Mutating a minibinder against a bacterial N-acetyltransferase domain-containing protein

The target was a bacterial N-acetyltransferase domain-containing protein.

Target sequence: MAAPLNVAERLGLPRVGGRFRLEAGPEPRGPVLVVSLEDGQVAGTIGLEEGEGPSALLIRSLCIEEGRRSYGAGSEAARLLLRAAFTSDFRTVRAWAPGERGLALYFWVRMGLRPLHGEGPDGGIWLERRRAE

Starting binder: MSRRKRKLSKKLQKKVEKLFDDLKEVDADKVDETKKKHKGKLTEETLDDFFEKFMEEHPDKLKKYYKRNPKKKKRIMKNIMDIAKEIMKED

A model of the two together, with the target as the first chain:
């Protein structure tokens, strides 16, 4: 059975920037791996899905492992992902921020995503960044 | 490249300190510990680090605080968004 390109393939992984390389994970629909260029080890994961429409990317999660956190590690990984998405076929990136957690809200607004109007079914906030034309 | 290590503007530092005052009601020891770790220096880098560490270690405390203090929840969320947007204006 032929399957359409998954998100990692559409992103053109691997992609390198800063201290990290983003790589496709071992599972076709699994999270993308954040790999440290310093030692070649996995430093974290990014959960991704296709959003609504063929050019939308949804970020479900971004996690840097506790023992590998340094100043701005999550931000560097996110910026690399956003650059990969906007230099690929994606025109929008969305992320979910639980309304009760200030980190997610701060983090995504800091990455240039803007809150969408309205709450999701579980009371969180969707955020979106569009590719510049 | 090292813009993340420059001190935040005085206007922005005041906004961050107001946010820290609110977060002390959630977990004063953690706020103080984090501020000591960065020697009180407020830069993009140390602020990002604060959010990553403060929220990841004790998310349940913030959830419980918000449920008891819905007015403070709204204020804290607005302050966080304002701070993030203000940092982006410098880009």
């Amino acid at each position: 059975m032929a399957a359409p390109l998954n998100v990692a393939e559409r992103l053109g992984l691997p992609r390198v920037g800063g201290r990290f390389r983003l790589e496709a994970g071992p599972e076709p629909r699994g999270p993308v791996l954040v790999v440290s260029l310093e030692d070649g080890q996995v430093a974290g994961t990014i959960g991704l899905e296709e959003g609504e429409g063929p050019s939308a990317l949804l970020i479900r999660s971004l996690c840097i492992e506790e023992g590998r956190r340094s100043y701005g590690a999550g931000s560097e990984a996110a910026r690399l992902l956003l650059r990969a998405a906007f230099t690929s076929d994606f025109r929008t990136v969305r992320a979910w921020a639980p309304g009760e957690r200030g980190l997610a809200l701060y983090f995504w607004v800091r990455m240039g995503l803007r809150p969408l109007h309205g709450e999701g079914p579980d009371g969180g906030i969707w955020l979106e960044r569009r590719r510049a034309e | 490249m090292s813009r993340r290590k420059r001190k935040l503007s005085k206007k922005l530092q005041k906004k961050v300190e107001k946010l820290f005052d609110d977060l002390k009601e959630v977990d004063a020891d953690k706020v103080d510990e984090t501020k000591k770790k960065h020697k009180g220096k407020l830069t993009e880098e140390t602020l990002d680090d604060f959010f990553e560490k403060f929220m990841e270690e004790h998310p349940d405390k913030l959830k419980k605080y918000y449920k008891r203090n819905p007015k403070k929840k709204k204020r804290i969320m607005k302050n966080i968004m304002d701070i993030a947007k203000e940092i982006m204006k410098e880009d």

No measurements were involved here; every structure and outcome was computed.

The first trial combined H38M, D49K and F51Y, which made for a far worse predicted binder than the starting baseline. The binder's His38, in helix 2, and Asp49, in helix 3, had rested against target Tyr71, while Phe51 lay on target Leu103 and Tyr106. The variant could not be placed reliably, so the cause remained unclear.

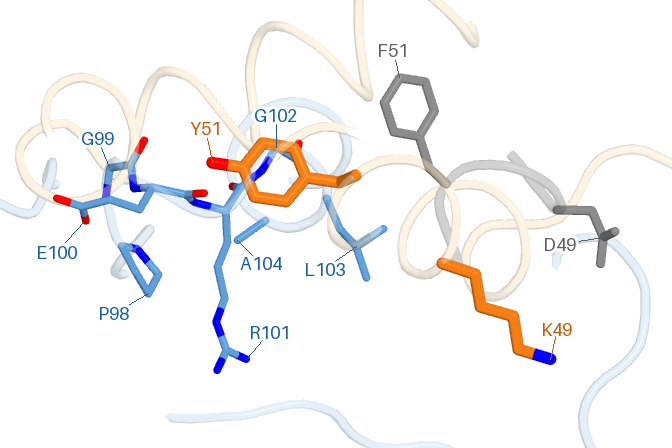
F51Y and D49K overlaid on the earlier pose near target Arg101 and Leu103, with old side chains gray, new ones orange and target residues blue. Only one of the repeated predictions is pictured each time, with dashes for its possible hydrogen bonds; the text follows the consensus of the predictions, so the two can differ.

With E52K, A84V and M88Y in trial 2, predicted association was strongly disfavored. Binder Glu52 had touched target Leu103, and Ala84 and Met88, in helix 4, had both met target Arg110. No dependable complex emerged to distinguish the charge reversal from the added bulk.

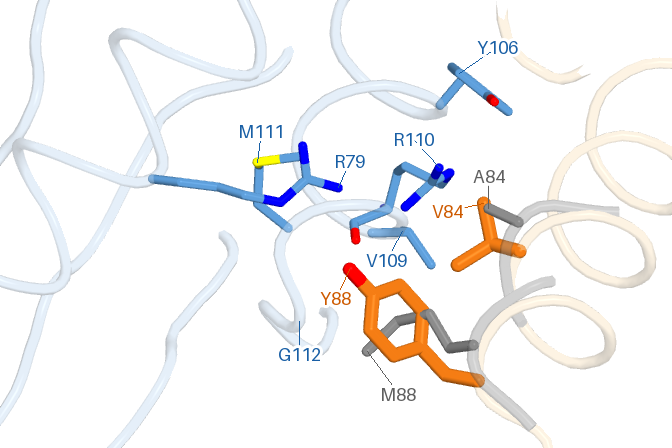
A84V and M88Y overlaid on the earlier pose near target Tyr106, Val109 and Arg110.

Once F51L, Y66F and M77R were made in trial 3, the binder was predicted to grip more tightly. Leu51 lay against target Tyr106 and Phe107, and Phe66 against target Gly102. Arg77 kept methionine's contacts with target Leu105 and Ile125, adding a salt bridge to Glu119 and a hydrogen bond to the Gly123 backbone. Its hydrocarbon stem and charged tip probably suited this mixed surface, although its effect was not isolated. All three mutations entered the baseline.

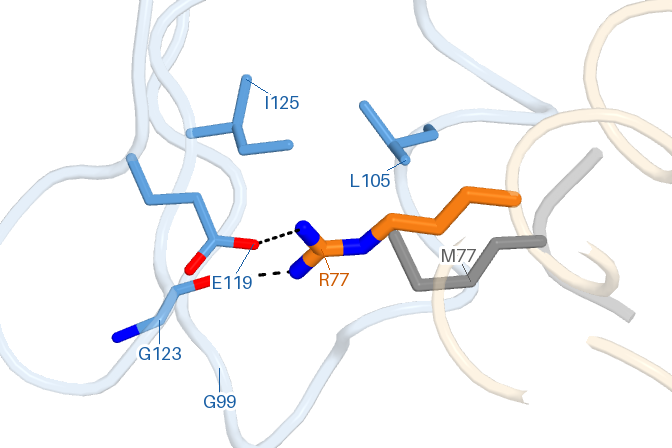
M77R with target Leu105, Glu119, Gly123 and Ile125.

In trial 4, D48G, E52Y and I80M gave a large loss of predicted affinity. Binder Asp48 had formed a hydrogen bond to target Tyr106 and a salt bridge to Arg110, and glycine supplied neither. Met80 kept target Tyr106 but lost Leu103 and Leu105. The binder shifted, and new contacts from its Tyr52 to target Leu62 and Trp108 apparently did not compensate.

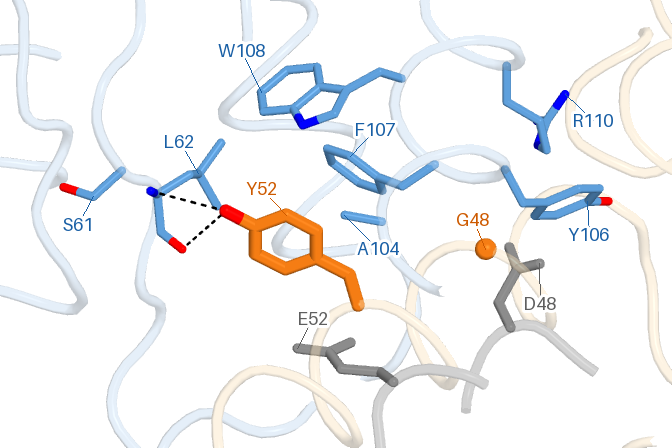
E52Y and D48G with target Leu62, Tyr106, Trp108 and Arg110.

D49E and M55R, in trial 5, made for a worse binder in the prediction. Glu49 reached target Tyr71, but Arg55 gave up methionine's contacts with target Arg101 and Phe107, and binder Arg77 lost its salt bridge. A positive charge so near target Arg101 may have been unfavorable.

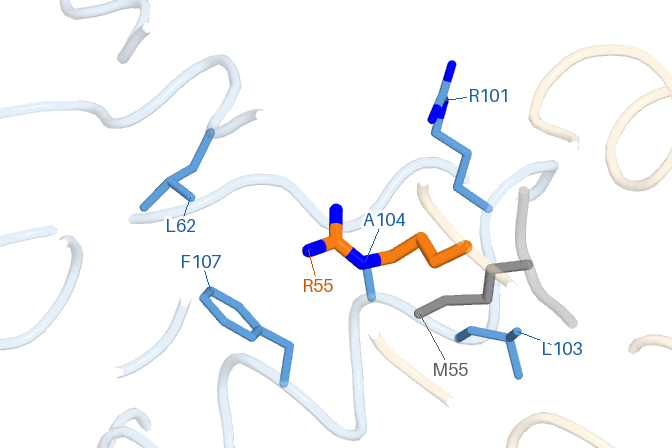
M55R with target Arg101, Leu103, Ala104 and Phe107.

For the binder carrying D48S, L62M and I83L in trial 6, modelled association was disfavored. Met62 still met target Leu103, and position 83 remained peripheral. Ser48, short and neutral, lost the bonds to target Tyr106 and Arg110, suggesting again that aspartate mattered there.

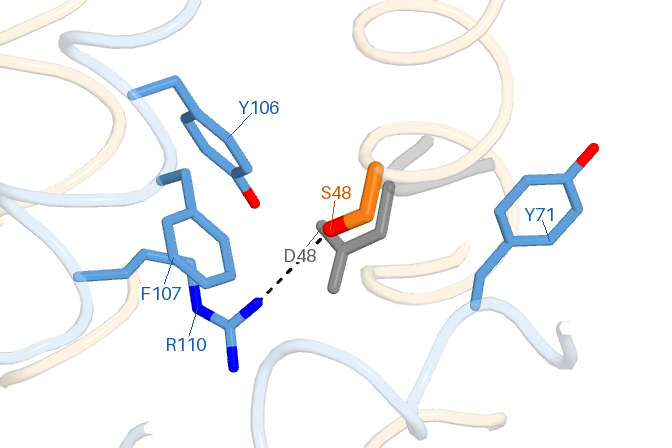
D48S with target Tyr106, Phe107 and Arg110.

After E52D and R77M in trial 7, the expected grip was far looser. Binder Glu52 had only grazed the target, and Asp52 made no lasting contact. Met77 retained target Leu105 but lost Ile125, Glu119 and Gly123, making the removal of arginine the likelier cause.

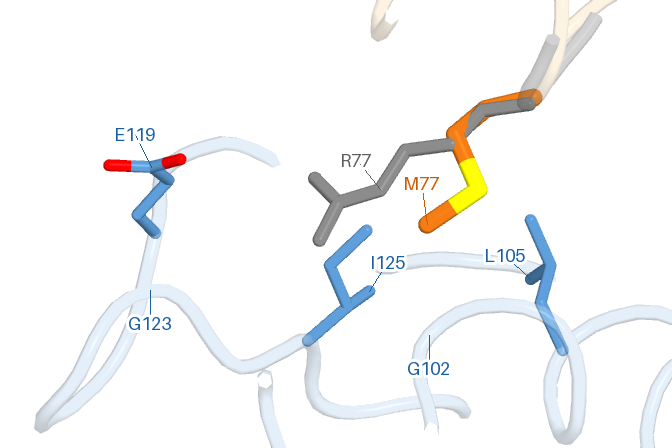
R77M with target Leu105, Glu119, Gly123 and Ile125.

Trial 8 paired K73R with A84L and gave a gain in predicted affinity. Arg73, in helix 4, preserved lysine's salt bridge to target Glu119 and also reached Gly99. Leu84 touched target Tyr106, Val109 and Arg110 as alanine had, perhaps filling the space more completely. Elsewhere, binder Glu52 acquired a hydrogen bond to target Ser75. Both mutations were carried forward.

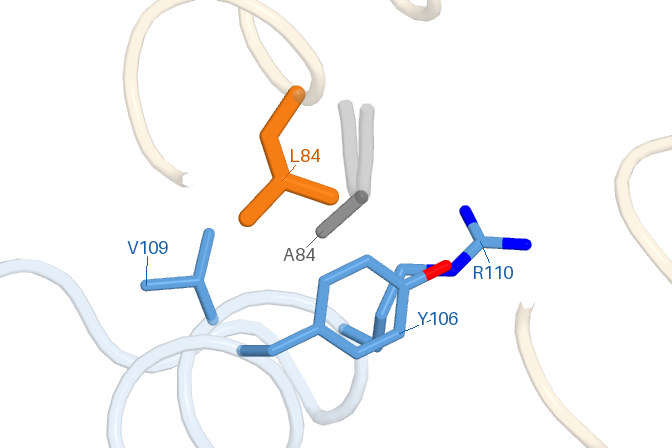
A84L with target Tyr106, Val109 and Arg110.

E44K, L51H and E52M, in trial 9, made for a far worse predicted binder, with no trustworthy placement. Binder Glu44 had paired with target Arg110, which lysine would be expected to repel. Histidine brought polarity to Leu51's contact with target Tyr106, and methionine could not reproduce Glu52's hydrogen bonds to target Gly74 and Ser75. Any of these might have contributed.

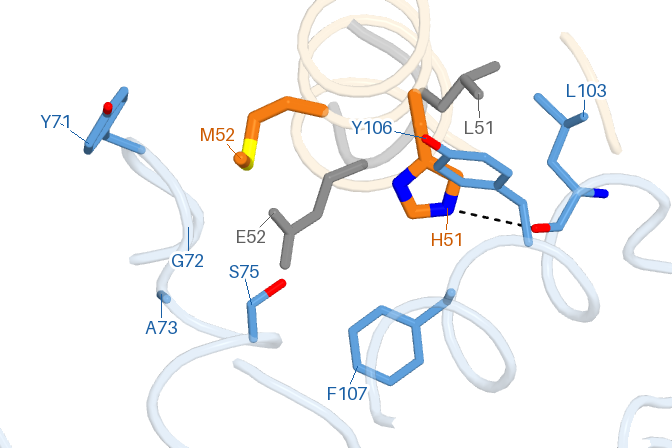
E52M and L51H with target Gly72, Ser75 and Tyr106.

With R3Q and I80E in trial 10, computed association was heavily disfavored, and the binding geometry was uncertain. Binder Arg3 lay in a loop without persistent target contact, whereas Ile80 had nestled against target Leu103, Leu105 and Tyr106. Placing a carboxylate in that hydrophobic patch was the probable cost.

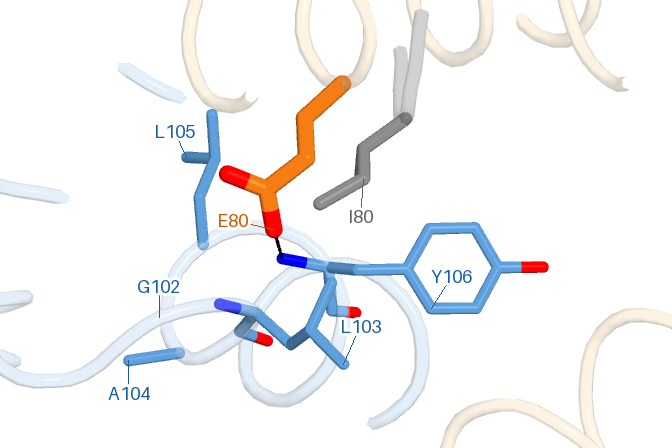
I80E with target Leu103, Leu105 and Tyr106.

Once E52D, R77M and I80Y were made in trial 11, the predicted grip was much weaker, and no reliable complex formed. In this baseline, binder Arg77 hydrogen-bonded to the target backbone at Ala97, Pro98, Gly102 and Gly123, a role methionine could not fill. The binder's shorter Asp52 and bulkier Tyr80 may have added to the loss.

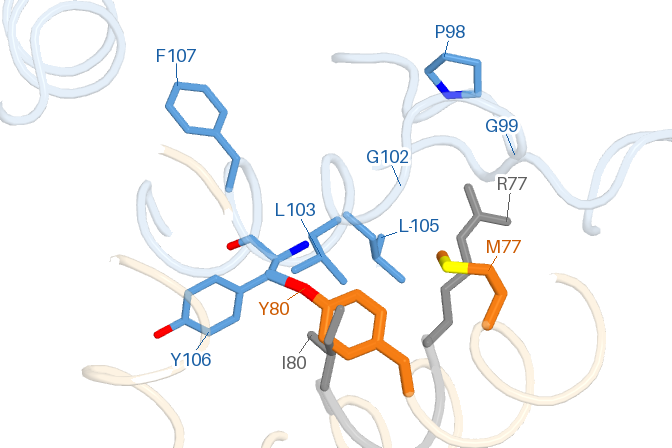
R77M and I80Y with target Pro98, Gly102, Leu105 and Tyr106.

In trial 12, L51Y and I80H produced a large drop in predicted affinity. Both replaced aliphatic side chains beside target Tyr106 with more polar rings. These plausibly fitted poorly, although the model was too uncertain to show how.

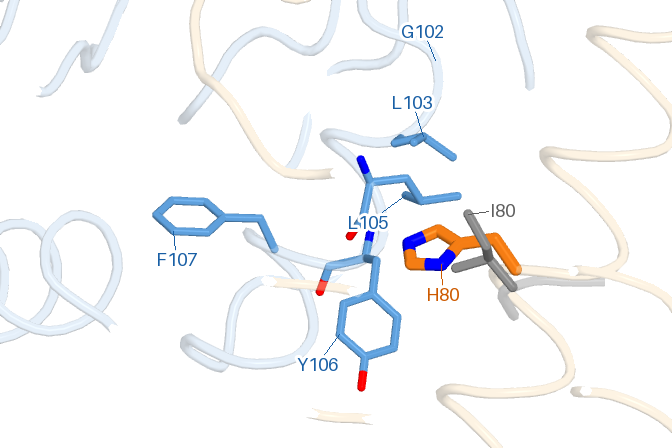
I80H overlaid on the earlier pose near target Leu103, Leu105 and Tyr106.

E44Y, E56D, K63T and I80A, in trial 13, made for a much poorer modelled binder. Asp56 and Thr63 preserved contacts with target Arg69 and Glu100, respectively. However, Tyr44 forfeited the salt bridge to target Arg110, and the small Ala80 no longer reached target Leu103 or Leu105. These losses offered the likeliest explanation.

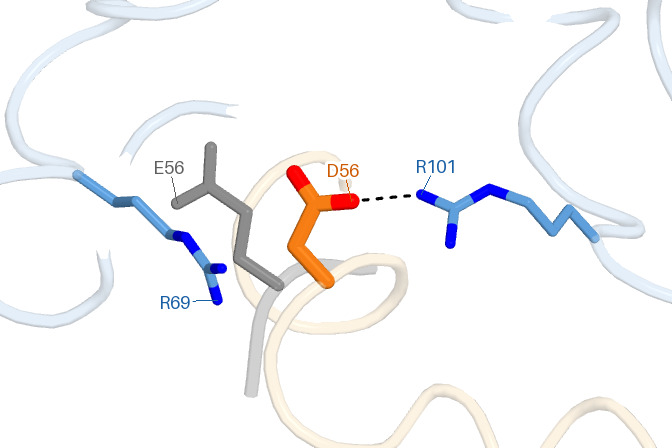
E56D with target Arg69 and Arg101.

For the binder carrying M55E and R77M in trial 14, predicted association was less favorable than for the baseline. Glu55 gained hydrogen bonds to the target backbone at Leu103 and Ala104. Met77, though, lost arginine's backbone bonds and its pairing with target Glu119, which seemingly outweighed that gain.

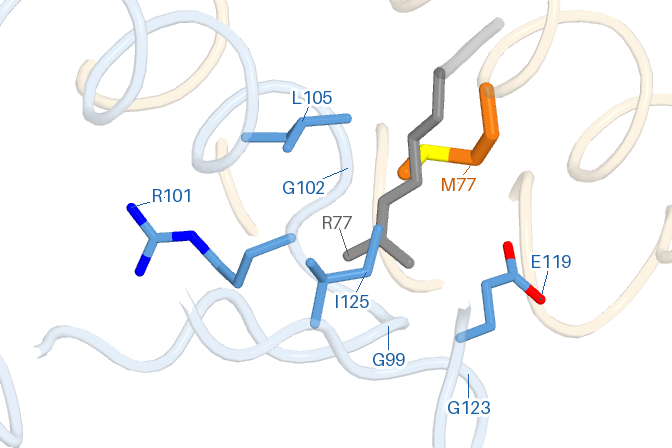
R77M with target Gly102, Leu105, Glu119 and Gly123.

After D49N, L51P, R77I and I80A in trial 15, the binder was expected to hold far more loosely and had no credible placement. Its Asp49 had only brushed target Tyr71 and Gly72. More probably, proline disturbed helix 3, while Ile77 and Ala80 stripped polar bonds and packing from helix 4.

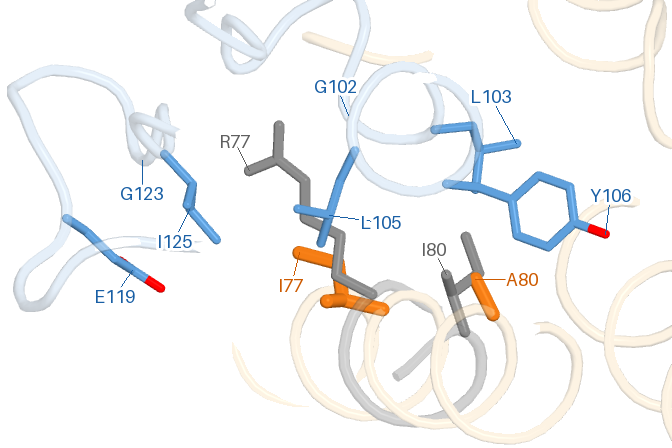
R77I and I80A with target Leu103, Leu105, Tyr106 and Glu119.

Trial 16 introduced L51M, M55Q, E56Q and P59Q along helix 3 and gave a gain in predicted affinity. Met51 spanned target Leu103 as well as Tyr106. Gln55 traded contact with target Phe107 for Arg101 and hydrogen-bonded to the Leu103 backbone. Gln56 bonded to target Arg69 through its side chain, where glutamate had used its backbone. Gln59 scarcely reached target Arg101, though removing proline may have steadied the helix. All four joined the baseline, their separate contributions unresolved.

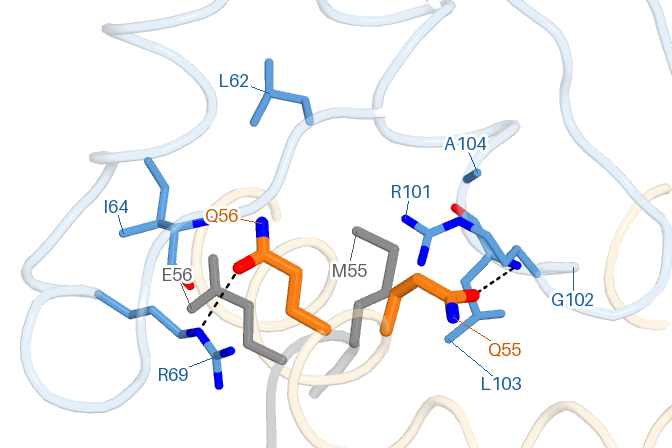
M55Q and E56Q with target Arg69, Arg101 and Leu103.

L23M and D49N, in trial 17, left predicted binding about unchanged. Met23, in helix 1, touched target Leu103 as leucine had. Asn49 kept aspartate's contact with target Tyr71 and its hydrogen bond to the Gly72 backbone, suggesting that the charge was dispensable. Neither mutation was retained.

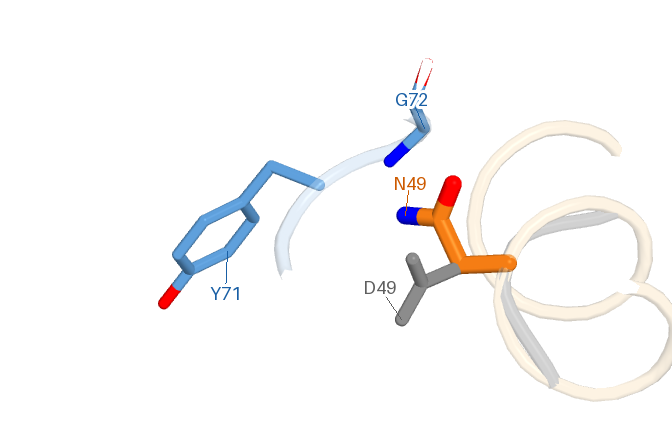
D49N with target Tyr71 and Gly72.

The best design was therefore that of trial 16, which differed from the start by F51M, M55Q, E56Q, P59Q, Y66F, K73R, M77R and A84L. Its interface was modelled with confidence, and it was predicted to bind far better than the starting design.

Final binder: MSRRKRKLSKKLQKKVEKLFDDLKEVDADKVDETKKKHKGKLTEETLDDFMEKFQQEHQDKLKKYFKRNPKKRKRIRKNIMDILKEIMKED

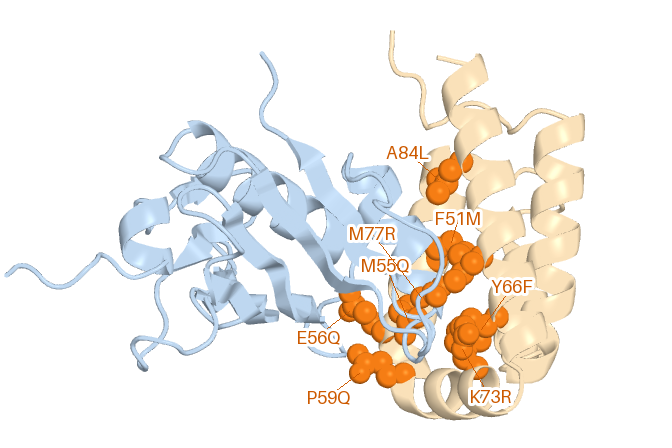
The final complex, with the target pale blue, the binder pale orange and side chains that differ from the start as orange spheres.

Overall, the predictions favored a binder whose helices 3 and 4 covered target Leu103, Leu105, Tyr106 and Val109 with hydrophobic side chains: isoleucine at 80, methionine or leucine at 51, phenylalanine at 66 and leucine at 84. Around this patch they favored binder Arg77 and Arg73 facing target Glu119, with Arg77 also bonding to the target backbone, and binder Glu44 and Asp48 facing target Arg110. The binder's Glu52, Gln55 and Gln56 supplied further hydrogen bonds, while positions 23 and 49 tolerated conservative changes.

Because mutations came in groups, these preferences remained inferences. The predictions consistently disfavored variants that replaced binder Ile80 or Arg77, removed the acid at 44 or 48, replaced Glu52, or placed a polar ring or proline at 51.